# A nanobody against a cartilaginous fish fibronectin type-III protein

## The target and its site

The target was a fibronectin type-III domain-containing protein from Chondrichthyes, the cartilaginous fishes, and the sequence used may cover just one domain of it. The binder was a nanobody (VHH) of 126 residues.

Target sequence: HCYLTRLLFLHPEPPDTPTNVQLSVTSSTSLTVTFEEPLCVNSAIVTRYKVEWSCHKDFTPLCGVIIMHNLSTLNCPITGLLTGKEYYIRVSAANMKGWGAPQASTPPFAAPSSE

Starting nanobody: QVQLVESGGGSVQAGGSLRLSCAASGNISSIAFMGWFRQAPGKEREGVAALLTGDGDTYYADSVKGRFTVSLDNAKNTVYLQMNSLKPEDTALYYCAAQLEGDTYRLFNEKYYKYWGQGTQVTVSA

Modelled complex:
């Protein structure tokens, strides 16, 4: 999976997408996304993640962004959401070369609700 | 405990440039994230640009990408906003703001910024 970068001389590039990006409903006004590290960090360590959400499947416009600098857990609560409103979520990783491509969550959207 | 002072505002014609400065003093070692916001008359305050002080990552609103650059001078504890190709729509009161060190940072959500400057006016004439 990362062997192409090794064959082309190690040049740092932004990381691949985060993996196992899972979306769950955690309250009537919150969702939580969990994820795992990219398979390929492309010769530089991942230093942060970005969680973006939108009411639109094309993420235009964004409803919000959270930057995660502490990487001890890859769990991001998204609070202050409207009950019953559908939100699309995606996650990107960054290293010293910048942000990689985002990975959309599974399921692709959710709406906060009472359980 | 942290004081932020903006300077560098003024009047320019469209197409011109300005550089804003935000000097930080006090317990500045606790600051991890710096942002620039602006408020035009009759509009809500909006985020413009932001910078992680440790990693140097920069973030921009779509309306200013390619025209504005945020940077940090650690020796002077000063954050700059270089504004090029200015448009009348950029006319606003510009504020710098800071978030303290923590686990996560909200990019342009003003309620997560604990310290604010008093603002510096930028006026761009057609």
């Amino acid at each position: 999976h990362c062997y192409l970068t090794r064959l082309l001389f190690l040049h740092p590039e932004p990381p691949d997408t985060p993996t196992n990006v899972q979306l769950s409903v955690t309250s009537s006004t919150s969702l939580t996304v969990t994820f795992e590290e990219p398979l390929c960090v492309n010769s530089a360590i991942v230093t942060r993640y970005k969680v973006e959400w939108s009411c639109h499947k094309d993420f235009t416009p964004l409803c919000g962004v959270i930057i995660m600098h502490n990487l001890s857990t890859l769990n991001c609560p998204i609070t202050g959401l409207l009950t019953g409103k559908e939100y699309y979520i995606r996650v990107s990783a960054a290293n010293m070369k910048g942000w990689g491509a985002p990975q959309a969550s599974t399921p692709p959207f959710a709406a906060p609700s009472s359980e | 405990q942290v004081q932020l002072v903006e300077s560098g505002g003024g009047s320019v014609q469209a197409g011109g440039s300005l550089r804003l400065s935000c000097a930080a003093s006090g317990n500045i070692s606790s600051i991890a994230f710096m942002g620039w916001f602006r408020q035009a008359p009759g509009k809500e305050r909006e985020g413009v640009a932001a910078l992680l002080t440790g990693d140097g990552d920069t973030y921009y609103a779509d309306s200013v990408k390619g025209r504005f650059t945020v940077s940090l001078d650690n020796a002077k504890n000063t954050v700059y906003l270089q504004m090029n190709s200015l448009k009348p729509e950029d006319t606003a009161l510009y504020y710098c703001a800071a978030q303290l060190e923590g686990d996560t940072y909200r990019l342009f959500n003003e309620k997560y910024y604990k310290y604010w400057g008093q603002g510096t006016q930028v006026t761009v004439s057609a």

The site centered on a hydrophobic target strand, V65 through M68, and the loop residues H69 and N70 that follow it. Around these lay the target's R48, T79 and W99 and a loop from F59 to L62. The starting nanobody's CDR3 ran alongside the strand, while its CDR2 reached the target's R48, I67 and H69. Residues are numbered sequentially along each chain, not by an antibody scheme.

All structures and binding outcomes here came from computation, not from experiments. A script chose the edits, all in the nanobody, and each mutant was made from and compared with the best design so far, called the working design.

## CDR3 and CDR2 around the target strand

The first mutant carried D103L in CDR3. The aspartate had formed backbone hydrogen bonds with the target's H69 and N70, and its side chain had rested against N70 and hydrogen-bonded to it. The edit was predicted to diminish binding greatly and was dropped. The mutant could not be placed reliably on the target, leaving no contacts to interpret. A bulky, nonpolar leucine may be a poor neighbor for this polar loop.

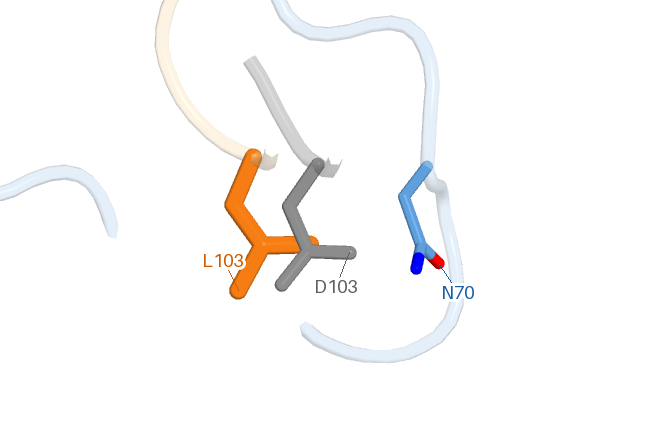
D103L overlaid on the working design's pose beside target N70, with the old side chain in gray, the new one in orange and the target in blue. Each close-up shows one of several predicted models, with close polar atoms joined by dashes; the discussion ignores those that don't recur across predictions.

Y59F removed the hydroxyl from a CDR2 tyrosine that had lain against the target's I67. Predicted binding was improved, and this mutant became the working design. The phenylalanine kept the I67 contact, so the contacts alone did not explain the gain. Plausibly the ring did the useful work, and a less polar ring better suited an aliphatic partner.

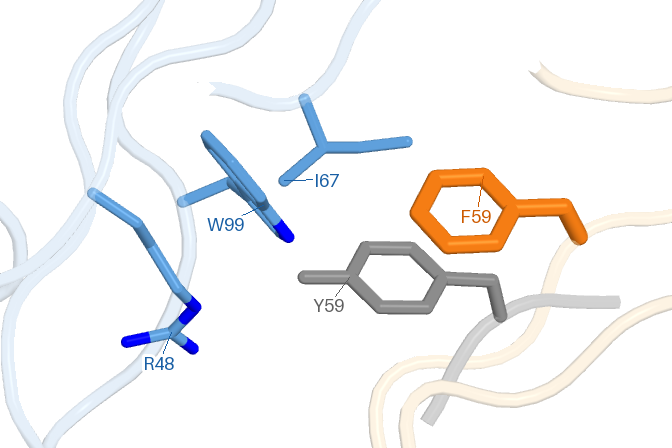
Y59F with target residues R48, I67 and W99.

In CDR3, R106Y replaced an arginine that had leaned on the target's I66 and hydrogen-bonded to its T79. The modelled interaction got weaker, and the arginine stayed. Tyrosine touched the target's I66 and W53 but made no bond to T79. Elsewhere, nanobody F33 lost contact with I67, T104 lost contact with M68, and D103 lost its backbone bond to N70. The T79 bond may have helped hold the loop in place.

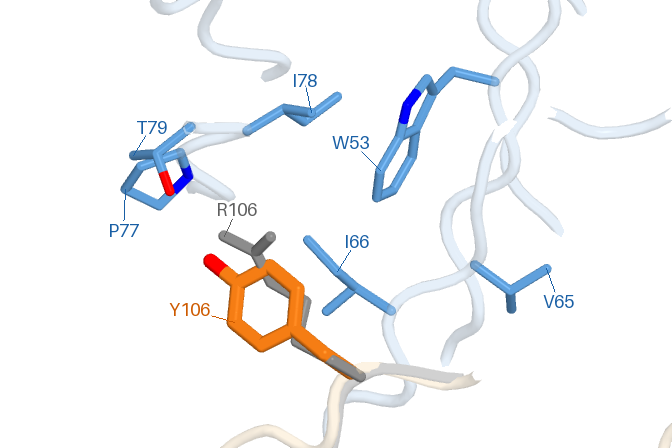
R106Y with target residues W53, V65, I66, P77, I78 and T79.

Next came Y105K, at a CDR3 tyrosine whose backbone had paired with the target's I67 while its side chain covered I67 and H69. The edit was computed to be highly unfavorable and was discarded. No dependable bound arrangement emerged. A flexible, charged lysine probably could not replace the flat surface that the ring offered those residues.

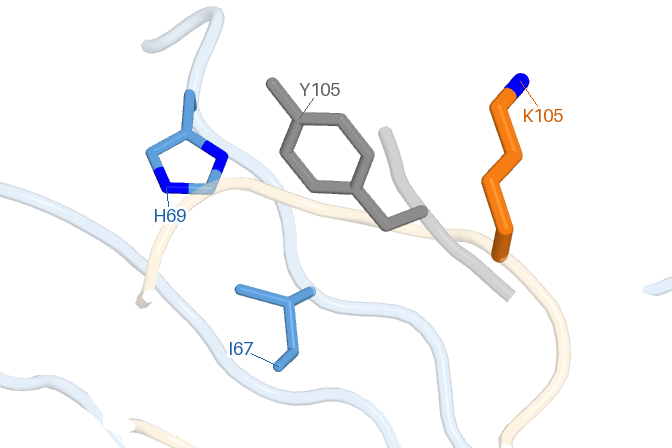
Y105K with target residues I67 and H69.

D57S shortened and neutralized a CDR2 aspartate that had formed a salt bridge with the target's R48 and sat against its W99. It was expected to reduce affinity sharply, so D57 was retained. How the mutant would sit on the target was left uncertain. Serine cannot form a salt bridge, which suggested that the charge pairing with R48 was an important anchor.

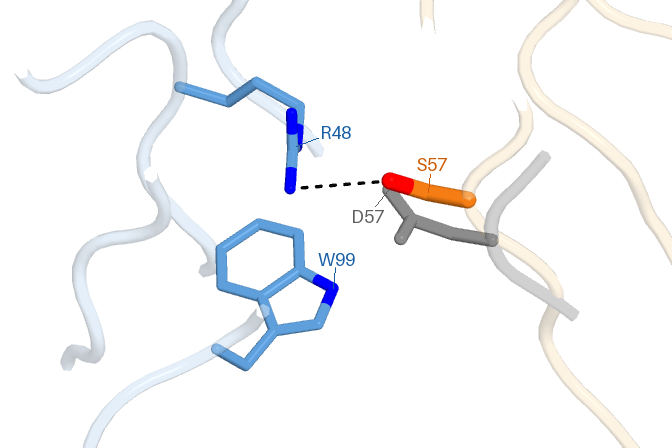
D57S with target residues R48 and W99.

## The middle of CDR3

T104W put the largest side chain in place of a threonine that had nestled against the target's I66 and M68. Predicted binding was greatly reduced, and the edit was not kept. The tryptophan preserved those contacts and extended to the target's C76 and P77, while nanobody F33 came away from I67. Touching more of the target was evidently not enough, perhaps because the large ring shifted the way the nanobody was seated.

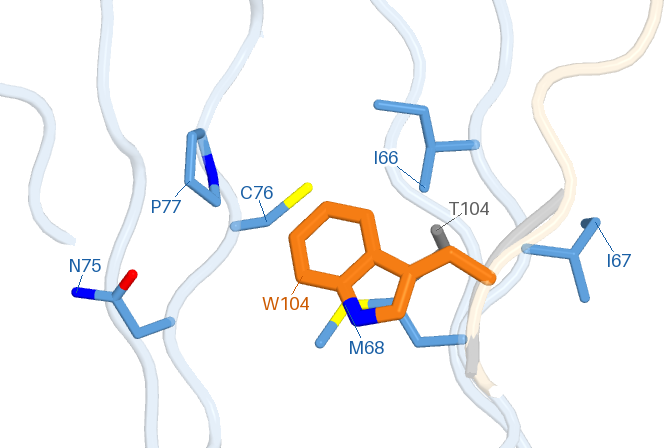
T104W with target residues I66, I67, M68, N75, C76 and P77.

Y105W exchanged the tyrosine over the target's I67 and H69 for a larger aromatic residue. The modelled interaction got much weaker, leaving the working design as it was. The mutant had no trustworthy position on the target. Aromatic character alone therefore seemed insufficient, and the size and shape of the ring probably mattered too.

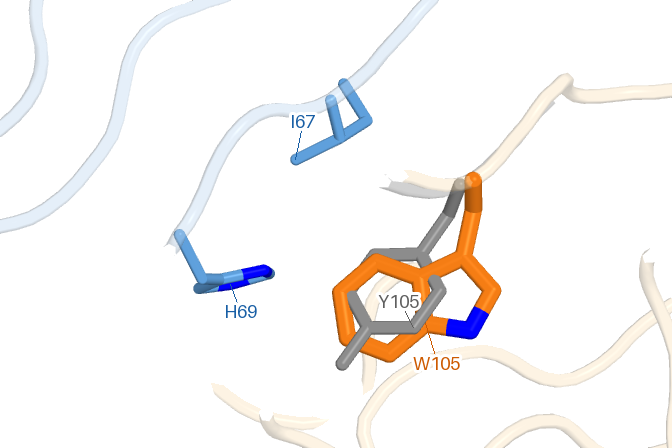
Y105W with target residues I67 and H69.

Another mutant, Y105Q, offered the target's I67 and H69 a neutral amide where they had met the tyrosine ring. This edit was predicted to diminish binding severely and was set aside. Again the complex could not be modelled with confidence. Since glutamine is uncharged, lysine's charge was unlikely to be the whole problem at this position, and loss of the ring's fit was the simpler explanation.

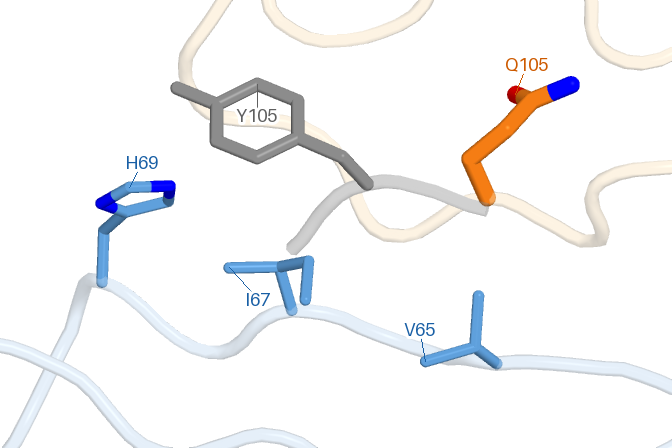
Y105Q with target residues V65, I67 and H69.

With R106M, a long nonpolar side chain replaced the arginine that had contacted the target's I66 and bonded to T79. The change was computed to be strongly unfavorable and was not carried forward. Like tyrosine, methionine touched the target's W53 and I66 and left T79 without its hydrogen bond. Both results suggested that extra hydrophobic contact could not make up for the arginine's polar tip, although the contacts did not show why methionine fared worse.

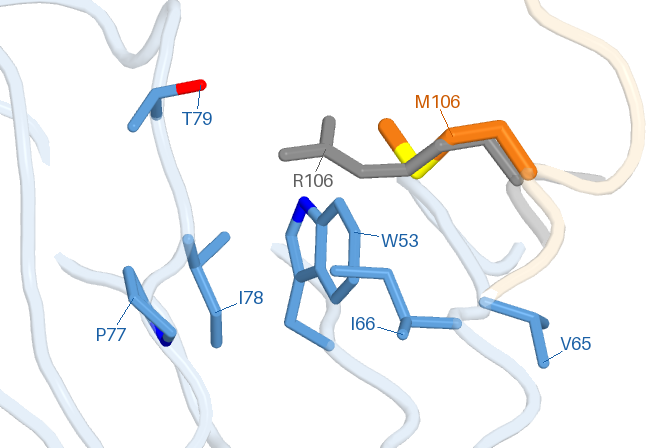
R106M with target residues W53, V65, I66, P77, I78 and T79.

## CDR2 and CDR1

D55E lengthened an acidic CDR2 side chain by one carbon. In the working design, the aspartate had rested against the target's R48, formed a salt bridge with it and hydrogen-bonded to the target's H69. The edit was expected to enhance affinity, and it joined Y59F in the working design. Glutamate kept the R48 contact and the H69 bond, but the salt bridge was no longer seen. The contacts thus did not account for the gain, though the longer side chain may have reached H69 with less strain.

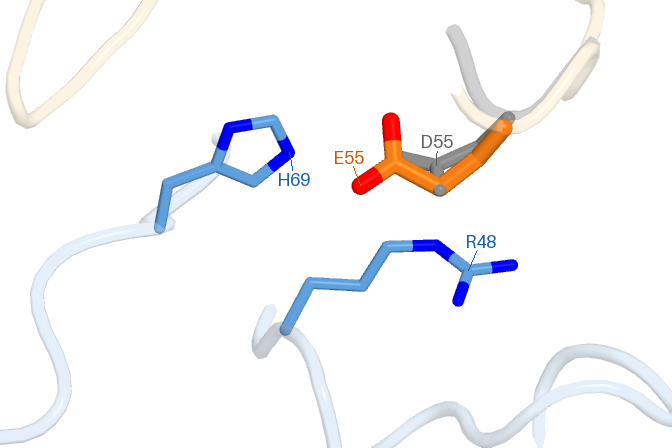
D55E with target residues R48 and H69.

In CDR1, F33V shrank a phenylalanine that had pressed on the target's I67. It was predicted to boost binding and was added to the working design. The valine itself made no consistent contact with the target. However, nanobody L52 now met I67, nanobody F59 met W99, and the framework residue D62 met the target's P61. Removing the ring may have let CDR2 and the nearby framework settle closer.

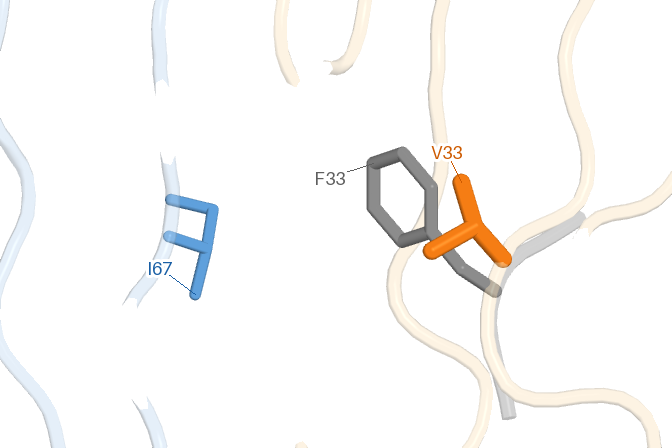
F33V with target residue I67.

## Along the length of CDR3

L107T introduced a smaller, polar side chain at a leucine that had paired its backbone with the target's V65 and lain against V65 and I67. Predicted binding was reduced by a large margin, so the leucine remained. Threonine held the backbone bond but lost the side-chain contacts. Nanobody E55 gained contact with H69, whereas L52 left I67, F59 left W99, and D62 lost a hydrogen bond to the backbone of the target's L62. The leucine's hydrophobic bulk probably helped seat the neighboring parts of the interface as well as its own.

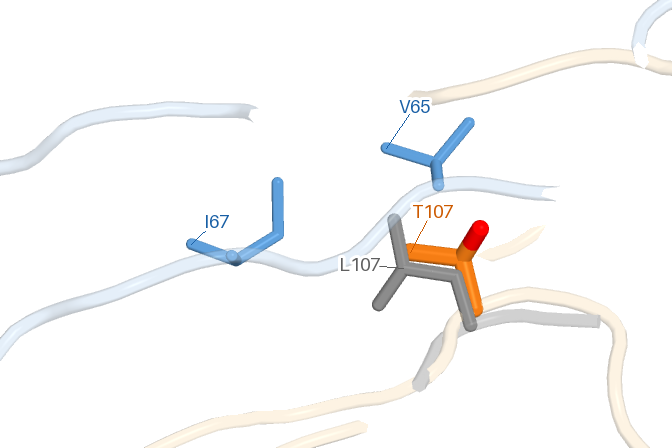
L107T with target residues V65 and I67.

Farther along CDR3, Y112V replaced a tyrosine that had only grazed the target's T79. Predicted binding was essentially unchanged, and the working design kept its tyrosine. The valine had no lasting contact with the target, consistent with a peripheral position that contributed little either way.

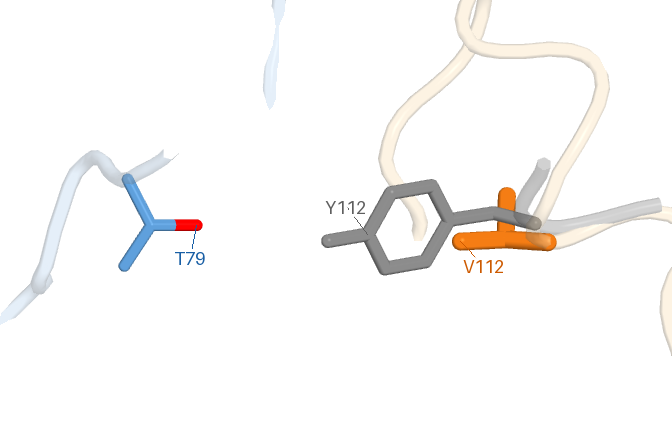
Y112V with target residue T79.

F108Y added a hydroxyl to a phenylalanine that had sat against the target's V65. The edit was computed to be roughly neutral and was not adopted. Tyrosine made the same contact, so the ring presumably supplied what was needed while the hydroxyl found no useful partner.

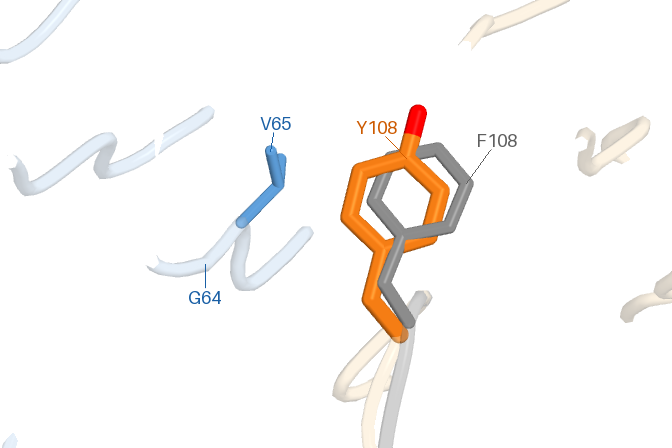
F108Y with target residues G64 and V65.

D103S placed a small, uncharged residue where the aspartate had touched the target's N70 and made backbone bonds with H69 and N70. The modelled interaction stayed about as strong, and D103 was left in place. Serine preserved all of these contacts. Taken with D103L, this suggested that the position needed a compact polar residue compatible with the backbone pairing, and that negative charge was optional.

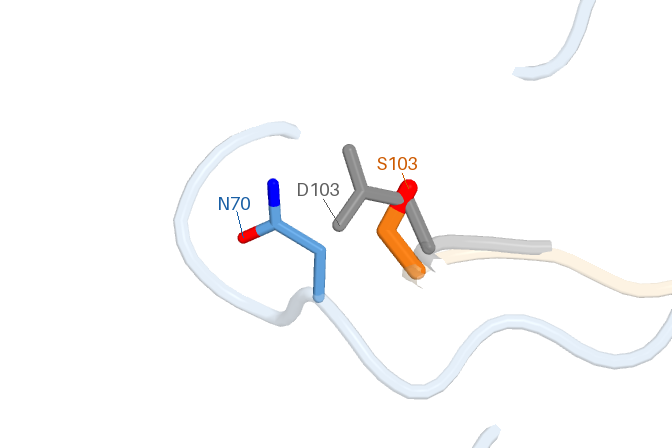
D103S with target residue N70.

Y105D brought a short acidic side chain to the position where tyrosine had covered the target's I67 and H69. It was expected to reduce affinity greatly and was dropped. No reliable model of the bound mutant was obtained. Aspartate likely offered too little surface and put a charge beside the hydrophobic I67.

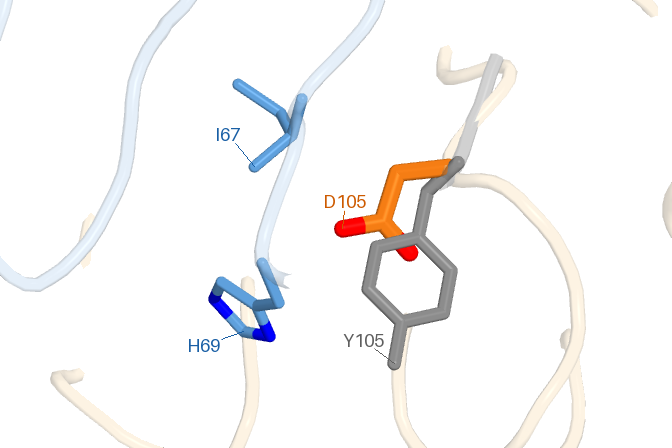
Y105D overlaid on the working design's pose, with target residues I67 and H69.

Y105R substituted arginine for the same tyrosine, with its backbone bond to the target's I67 and its ring against I67 and H69. The modelled interaction got far weaker, and the tyrosine was retained. The arginine kept the backbone bond, lay against H69 and hydrogen-bonded to it, and nanobody E55 also gained contact with H69. The side-chain contact with I67 was lost, however. Across the replacements tried here, the likeliest reading was that tyrosine had the shape to cover I67 and H69 together.

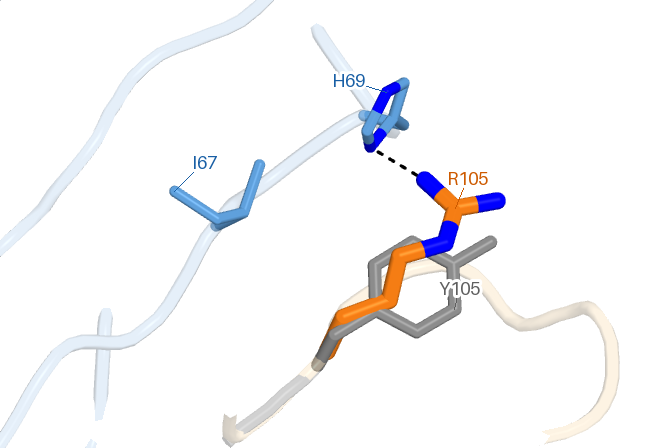
Y105R with target residues I67 and H69.

## What the target wants from a binder

The best design overall combined F33V, D55E and Y59F. Its predicted binding was greatly improved over the starting nanobody, and its interface was modelled with confidence.

Final nanobody: QVQLVESGGGSVQAGGSLRLSCAASGNISSIAVMGWFRQAPGKEREGVAALLTGEGDTFYADSVKGRFTVSLDNAKNTVYLQMNSLKPEDTALYYCAAQLEGDTYRLFNEKYYKYWGQGTQVTVSA

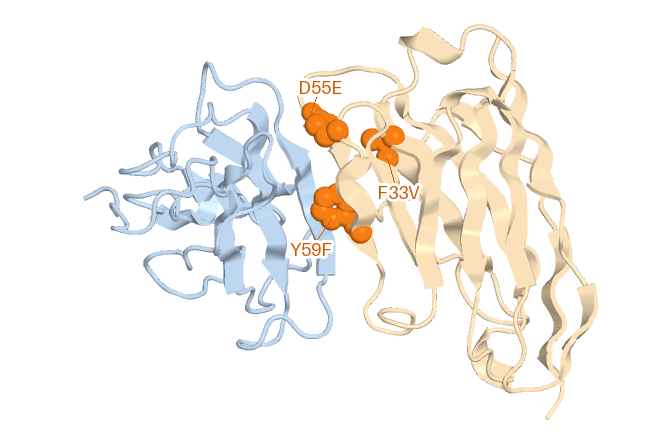
The whole final complex, with the target in pale blue, the nanobody in pale orange and the side chains that differ from the start as orange spheres.

The predictions favored a CDR3 that paired its backbone with the target, using nanobody positions 103, 105 and 107 to reach the target's N70, H69, I67 and V65. Along that stretch they favored a compact polar residue at 103, threonine over tryptophan at 104, and tyrosine at 105. Arginine at 106 supplied hydrogen bonding to the target's T79, and leucine at 107 covered its V65 and I67. Position 108 accepted either phenylalanine or tyrosine, and 112 tolerated a much smaller residue.

On the CDR2 side, the predictions favored aspartate at 57 to pair with the target's R48, glutamate at 55 to reach R48 and H69, and phenylalanine at 59 against I67 and W99. A small residue at CDR1 position 33 appeared to let L52 close in on the target's I67.

The changes to avoid, by these predictions, were bulky nonpolar residues at 103 or 104, any of the tested replacements for Y105, loss of the charged side chains at 57 or 106, and a small polar residue at 107.